The target is a TssQ family lipoprotein from Pseudomonas, associated with the type VI secretion system; the sequence used may cover only one domain.

Target sequence: MKTLHFLSTSLLIGLVALASGCGSHPDAPPAPPANDTQAHAESTFGEGLRLYEAGHYYLAEEQFLSPSLWAGDTQVQLKALKYLAFSYCVTERPIQCRFSFDRALQIDPTFHLGTAEASHPLWGPVFVSAARR

The site was mostly helical. Tyr58, Glu61, Glu62 and the loop residue Arg93 formed a polar region, while Leu65, Trp70, Tyr88, Ile95 and Phe99 offered hydrophobic surface, accompanied by Gln96, Arg103 and Gln106. The design was a 74-residue minibinder that met this site with two helices.

Starting binder: DVEAAIEEVEDQLKSLRAFAKMYLEYMEDLLDKAEDDPEAQEEYQEQKEFVREEMRRQRRRLERRLRRLRRRAA

A model of the two together, with the target as the first chain:
């Protein structure tokens, strides 16, 4: 009659890999800014990027479109727009892809893709078209 | 499988609604900033309507696919 809590204990053991072990900082990046609003925006972007890199494009978009991200500074907004465009273009949504680049260029007319990114066959031509305007 | 496909289409509809909201808010901001520029106002209104209609088209396609998937699951 007590076997159910063994299963719960096993799940809790799986959760023990949480922050306690991570406190060692083997490869920790610099600490985020102290601003709660900006820190939350950066955290939302980081989760979106993790989902994007895992190929979960629609879940990533939810993070990149979040109000908490858009309360952040221009830099986090531009990064989100870049990965929104990437997500849209690789999922056959060229209208949304183009708009994401258009908005990035309106926020910062010097916005550009890195050299390796600019050559991508799906979003590269869309960015070139957006940058001409 | 059918259940996973249904969830994917529901996620796509959620994504489309979130995009449409962001786009329309952005266009309203552009229209506000161009209050004294009639040529820009006309251009932004045309762009807003074009994208609004395209979002309706994409939504209708997803809703049709969702109905077909739900019939298969029934």
């Amino acid at each position: 009659m007590k076997t159910l809590h063994f299963l719960s204990t096993s799940l809790l053991i799986g959760l023990v890999a949480l922050a306690s072990g991570c406190g060692s900082h083997p490869d920790a990046p610099p600490a985020p800014p102290a601003n709660d609003t900006q820190a939350h925006a950066e955290s939302t972007f980081g989760e979106g990027l993790r989902l994007y890199e895992a190929g979960h494009y629609y879940l990533a978009e939810e993070q990149f479109l979040s109000p908490s991200l858009w309360a952040g500074d221009t830099q986090v907004q531009l990064k989100a727009l870049k990965y929104l465009a990437f997500s849209y273009c690789v999922t056959e949504r060229p209208i949304q892809c183009r708009f994401s680049f258009d908005r990035a260029l309106q926020i910062d007319p010097t916005f550009h893709l890195g050299t390796a990114e600019a050559s991508h066959p799906l979003w590269g031509p869309v960015f070139v078209s957006a940058a001409r305007r | 499988d059918v259940e996973a496909a249904i969830e994917e289409v529901e996620d796509q509809l959620k994504s489309l609604r979130a995009f449409a909201k962001m786009y329309l808010e952005y266009m309203e901001d552009l229209l506000d900033k161009a209050e004294d520029d009639p040529e820009a106002q006309e251009e932004y209104q045309e762009q807003k309507e074009f994208v609004r209609e395209e979002m309706r088209r994409q939504r209708r396609r997803l809703e049709r696919r969702l109905r077909r998937l739900r019939r298969r699951a029934a």

All structures and binding outcomes here came from computation, and none from experiment. Each variant was made from, and compared with, the best design up to that point, called the parent.

## Phe19 to Tyr

The complex with Phe19 mutated to Tyr was predicted to be far weaker than the parent's. On the binder's first helix, Phe19 had packed against the target's Tyr88, Gln96 and Phe99, whereas the variant could not be placed reliably. The added hydroxyl may have lacked room or a hydrogen-bond partner.

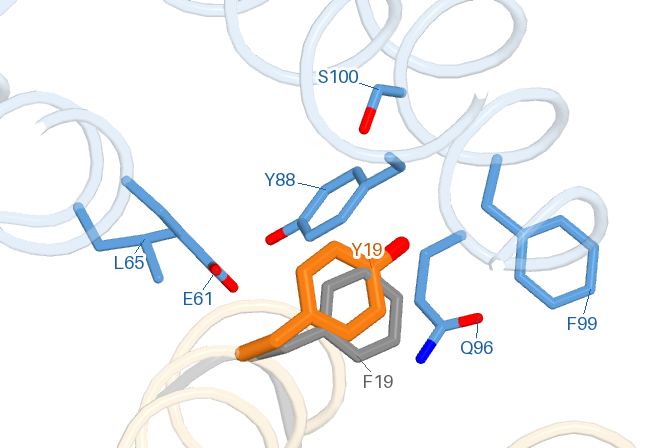
Phe19 to Tyr near the target's Tyr88, Gln96 and Phe99, with the old side chain gray, the new one orange and target residues blue. Each close-up shows one of several predicted models, with close polar atoms joined by dashes; some don't hold up in repeat predictions, and the text doesn't count them.

## Tyr23 to Trp

With Tyr23 to Trp, predicted binding stayed about the same. One turn further along the helix, either side chain rested on the target's Phe99. The larger indole found no additional partner, so tyrosine presumably already supplied what was useful.

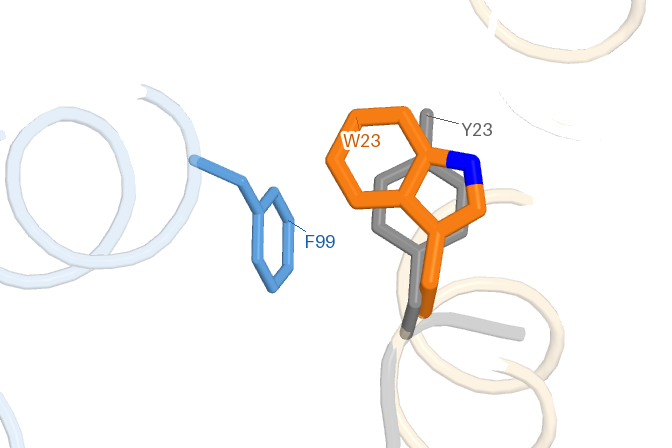
Tyr23 to Trp beside the target's Phe99.

## Phe19 to Ala

The Phe19 to Ala variant was expected to bind far less avidly than the parent. It removed the ring that lay against the target's Tyr88, Gln96 and Phe99, and again no dependable binding arrangement emerged. With both a hydroxyl and a truncation poorly tolerated, the position seemed to need a closely fitting, nonpolar ring.

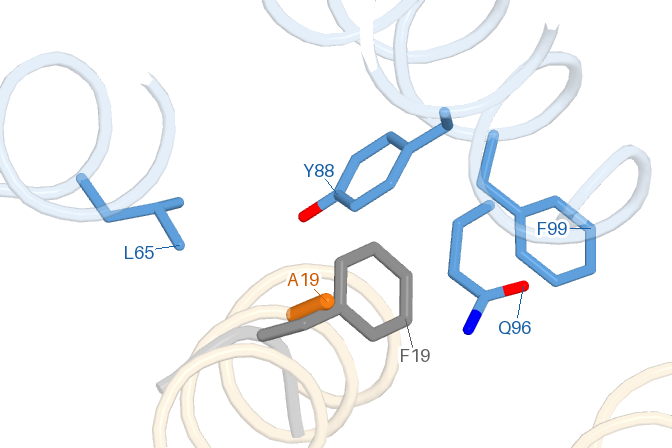
Phe19 to Ala with the target's Leu65, Tyr88, Gln96 and Phe99.

## Gln12 to Leu

Gln12 to Leu reduced the predicted affinity. Leucine kept glutamine's packing on the target's Tyr58 and also reached Arg93. Elsewhere, the binder's Val51 gained contact with the target's Phe99 while Met22 lost it. A purely nonpolar side chain may have suited this polar region poorly, or the repacking may have been costly.

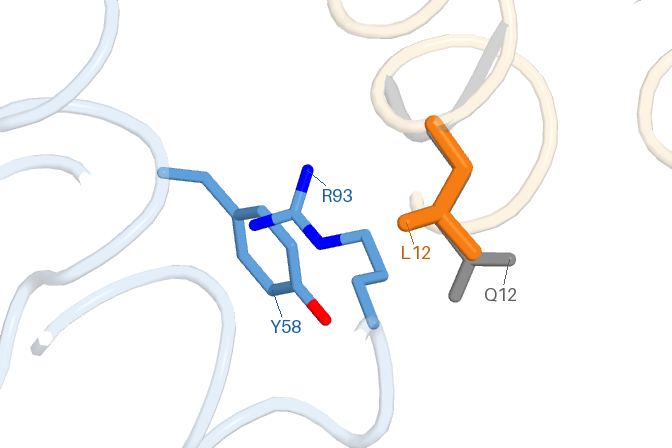
Gln12 to Leu near the target's Tyr58 and Arg93, with the old binder superimposed on the new pose.

## Lys14 to Arg

The Lys14 to Arg variant was modelled as a tighter complex and became the parent. Both side chains, on the first helix, packed against the target's Glu62 and formed a salt bridge with it. Arginine's broad guanidinium group may have engaged the carboxylate better, although the contacts alone did not explain the gain. The binder's Asp11 also came close to Glu62, a potentially repulsive pairing.

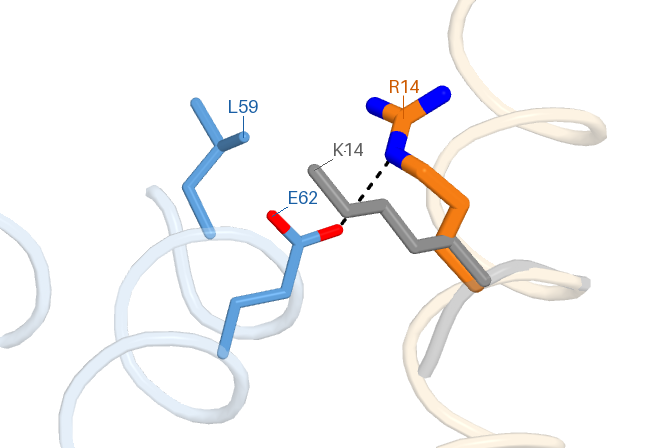
Lys14 to Arg near the target's Leu59 and Glu62, with the old binder overlaid on the new pose.

## Tyr26 to Val

For Tyr26 to Val, the prediction was better binding, and the mutation was kept. Tyrosine had lain against the target's Phe99, Arg103 and Gln106; valine retained Phe99 and Arg103. The binder's Glu8 now packed on the target's Tyr58, and Phe50 on Ile95, although Ser15 lost its hydrogen bond to Arg93. A compact hydrophobic side chain perhaps let both helices settle more comfortably.

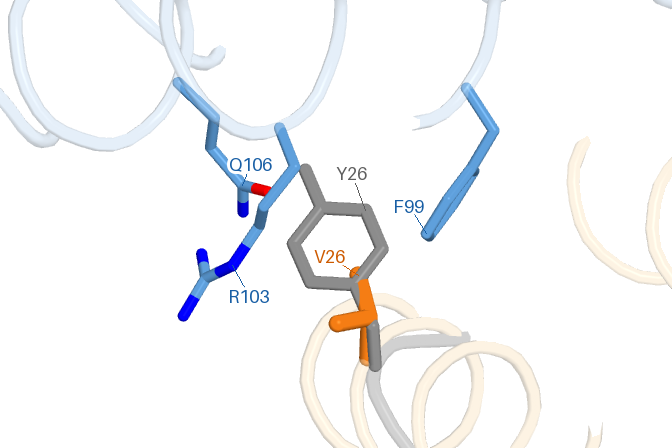
Tyr26 to Val with the target's Phe99, Arg103 and Gln106, the old binder superimposed on the new pose.

## Met55 to Thr

The Met55 to Thr variant was predicted to bind less avidly than the parent. Methionine had reached from the second helix to the target's Gln96. Threonine made no lasting contact with the target, and the binder shifted. The short, branched side chain probably could not span the gap, and it is also less favorable in a helix.

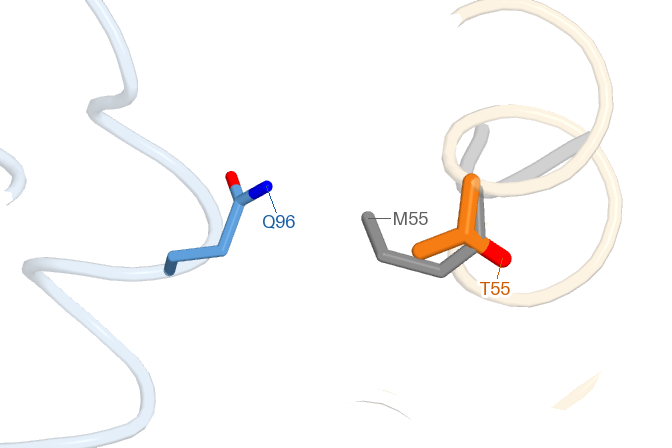
Met55 to Thr beside the target's Gln96.

## Gln12 to His

Gln12 to His enhanced the computed affinity and was carried forward. Histidine preserved the packing on the target's Tyr58 and added a hydrogen bond to it. The binder's Asp11 also packed on Tyr58 and no longer sat close to Glu62. Together with the leucine result, this suggested that position 12 benefited from combining packing with a polar group.

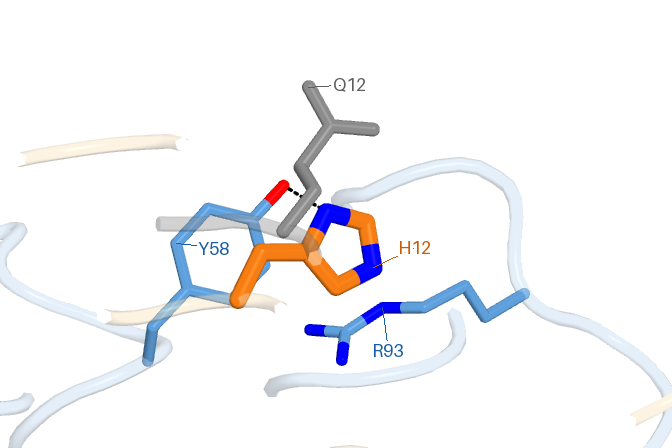
Gln12 to His near the target's Tyr58 and Arg93.

## Ala18 to Leu

The Ala18 to Leu complex was predicted to be about as tight as the parent's, so alanine stayed. Alanine had touched the target's Leu65, and leucine extended to Glu62 as well, while the binder's Asp11 lost contact with Tyr58. Extra hydrocarbon against an acidic residue apparently offered little.

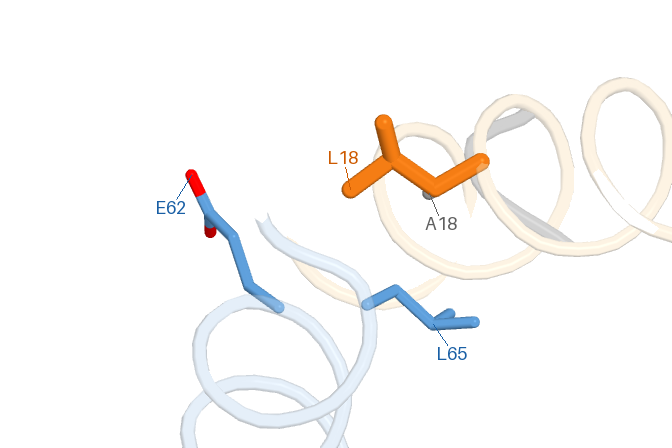
Ala18 to Leu with the target's Glu62 and Leu65.

## Lys33 to Asp

Lys33 to Asp left predicted binding essentially unchanged. Neither side chain, late in the first helix, engaged the target consistently, which probably explained the tolerance of a charge reversal. The binder's distant Asp11 again lost its packing on the target's Tyr58.

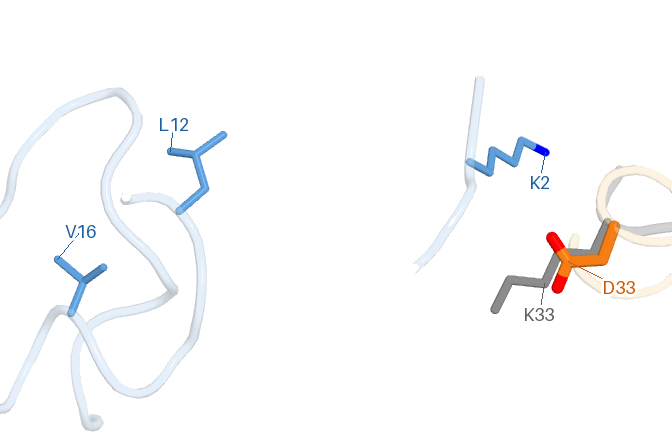
Lys33 to Asp with the target's Lys2, Leu12 and Val16.

## Glu3 to Leu

The Glu3 to Leu variant was expected to bind about as well as the parent. This position, at the start of the first helix, lay away from the target before and after. The contact between the binder's Asp11 and the target's Tyr58 vanished here too, suggesting that it was marginal.

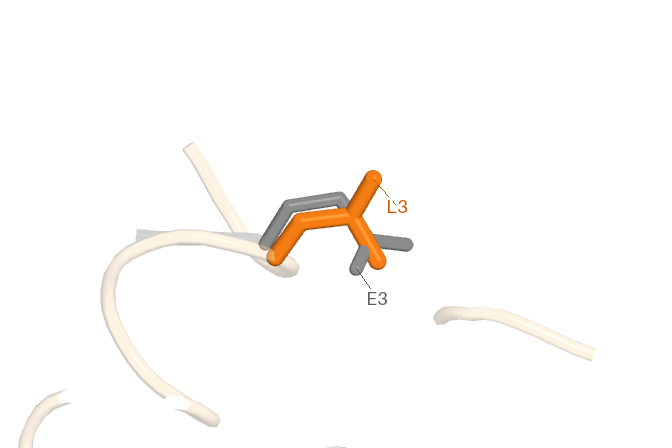
Glu3 to Leu, with no target residue near enough to be drawn.

## Phe19 to Tyr in the updated parent

Phe19 to Tyr, now alongside His12, Arg14 and Val26, sharply reduced the predicted affinity. This time the ring could be placed: it kept phenylalanine's contacts with the target's Tyr88, Gln96 and Phe99 and added Leu65. The extra contact did not account for the loss. No hydrogen bond to the target appeared, consistent with a cost for burying an unsatisfied hydroxyl.

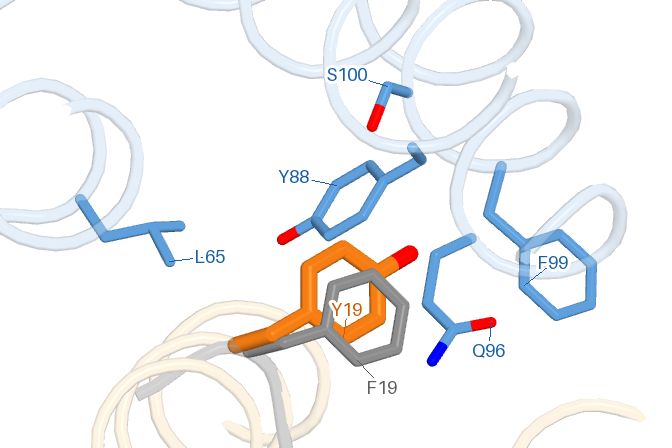
Phe19 to Tyr among the target's Leu65, Tyr88, Gln96, Phe99 and Ser100.

## Leu30 to Gln

With Leu30 to Gln, the modelled complex was about as tight as the parent's. Leucine had only grazed the target's Gln106, whereas glutamine hydrogen-bonded to it; the binder's Asp11 again left Tyr58. At the rim of an interface, such a bond may do little more than replace one to water. The mutation was not kept.

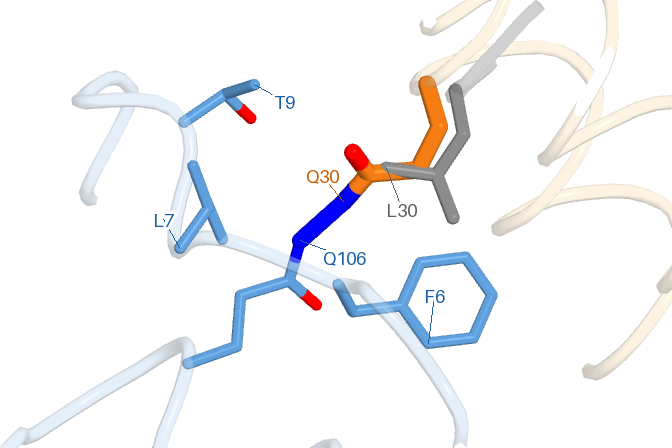
Leu30 to Gln with the target's Gln106, Phe6, Leu7 and Thr9.

## Ser15 to Asp

For Ser15 to Asp, predicted binding was far worse. Serine, in the middle of the first helix's binding face, had packed against the target's Glu61 and hydrogen-bonded to it. The variant yielded no trustworthy pose. Most likely, replacing a small hydrogen-bond donor with a carboxylate both removed that bond and brought like charges together.

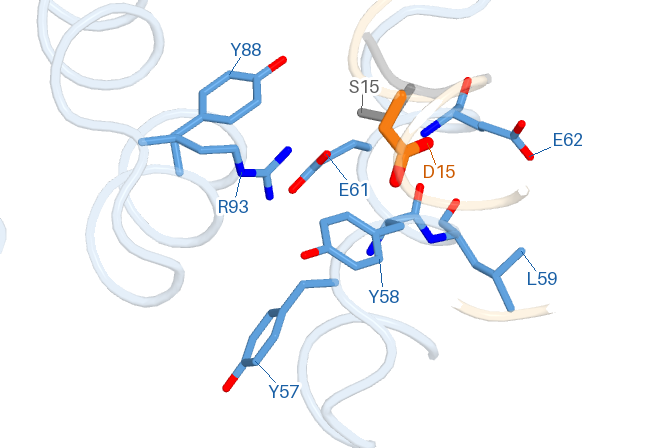
Ser15 to Asp near the target's Tyr58, Glu61, Glu62 and Arg93, with the variant superimposed on the earlier design's pose.

## Glu8 to Asn, Ser15 to Gly, Ala18 to Arg and Asp29 to Gln

The variant combining Glu8 to Asn, Ser15 to Gly, Ala18 to Arg and Asp29 to Gln was expected to bind far less avidly than the parent. Asn8 only brushed the target's Tyr58, where glutamate had packed. Gly15 lost the hydrogen bond to Glu61, barely reaching it or Arg93. Arg18 lay against Glu62 instead of Leu65, and position 29 remained out of contact.

The binder also shifted: Phe50 and Val51 replaced Tyr23 and Val26 against the target's Phe99, and Asp11 left Leu59. Losing the serine was a plausible contributor, but no single mutation could be blamed.

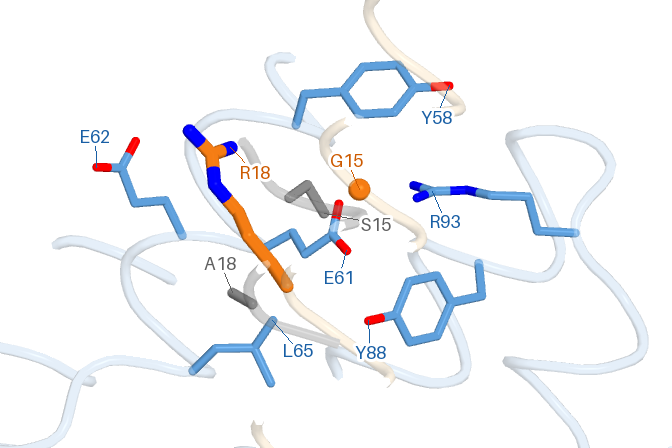
Ser15 to Gly and Ala18 to Arg near the target's Tyr58, Glu61, Glu62, Leu65 and Arg93.

## Ala18 to Met

Ala18 to Met was neutral for predicted affinity, and the parent remained. Like leucine, methionine kept the contact with the target's Leu65 and added Glu62, while the binder's Asp11 lost Tyr58. The position seemed to have room for larger hydrophobic residues without rewarding them.

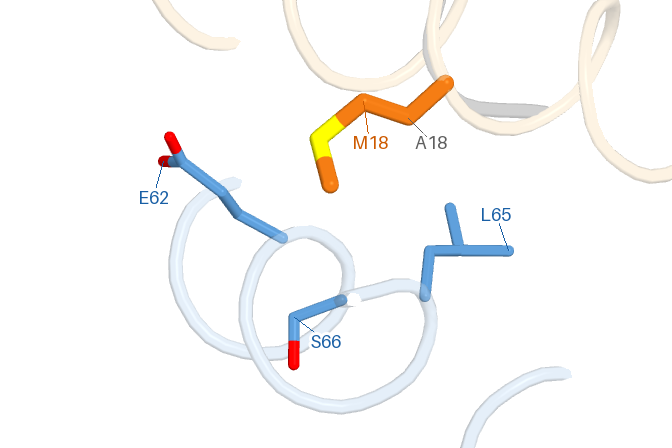
Ala18 to Met beside the target's Glu62, Leu65 and Ser66.

## Ala18 to Leu, Met22 to Phe, Glu35 to Ala and Arg52 to Met

The complex carrying Ala18 to Leu, Met22 to Phe, Glu35 to Ala and Arg52 to Met was predicted to be tighter than the parent's, and all four were kept. Phe22 retained methionine's contacts with the target's Leu65, Trp70 and Phe99 and also reached Leu81. Leu18 packed on Glu62 rather than Leu65. The binder's Ser15 now packed on Tyr58 instead of Glu61, while still hydrogen-bonding to Glu61.

Positions 35, in the loop, and 52, on the second helix, had no sustained target contact before or after. Fuller filling of the hydrophobic patch by Phe22 was an attractive explanation, since Leu18 alone had been neutral, but the gain could be assigned only to the combination.

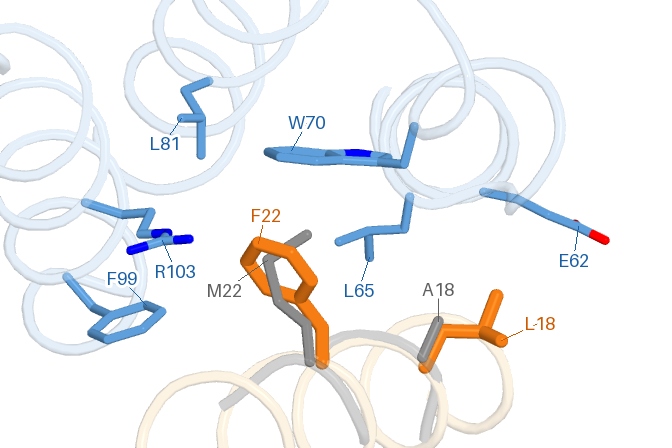
Met22 to Phe and Ala18 to Leu with the target's Glu62, Leu65, Trp70, Leu81 and Phe99.

## The final design and what the target wants

That last variant was the best overall, with a confidently modelled interface and far better predicted binding than the start. It carried His12, Arg14, Leu18, Phe22, Val26, Ala35 and Met52.

Final binder: DVEAAIEEVEDHLRSLRLFAKFYLEVMEDLLDKAADDPEAQEEYQEQKEFVMEEMRRQRRRLERRLRRLRRRAA

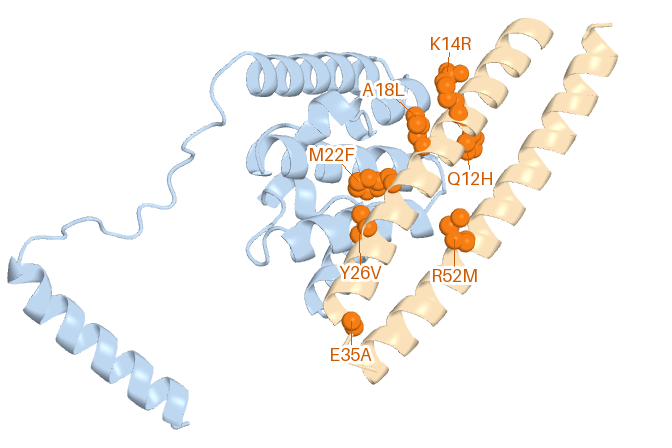
The final complex, with the target pale blue, the binder pale orange and side chains that differ from the start as orange spheres.

The predictions favored a hydrophobic center built on the binder's Phe19, against the target's Tyr88, Gln96 and Phe99. Around it they favored an aromatic at 23, a compact valine at 26 and, at least in combination, phenylalanine at 22. On the second helix, methionine at 55 was preferred for reaching Gln96, supported by Gln58's hydrogen bond to that residue and by Phe50, Val51 and Glu54 against Ile95.

In the polar region, they favored the binder's His12 hydrogen-bonding to the target's Tyr58, Arg14 pairing with Glu62, and a small donor, Ser15, facing Glu61. They disfavored tyrosine or alanine at 19, an acid at 15, leucine at 12 and threonine at 55. Single changes at 3 and 33, or added contacts from 18 and 30, made little difference to predicted binding.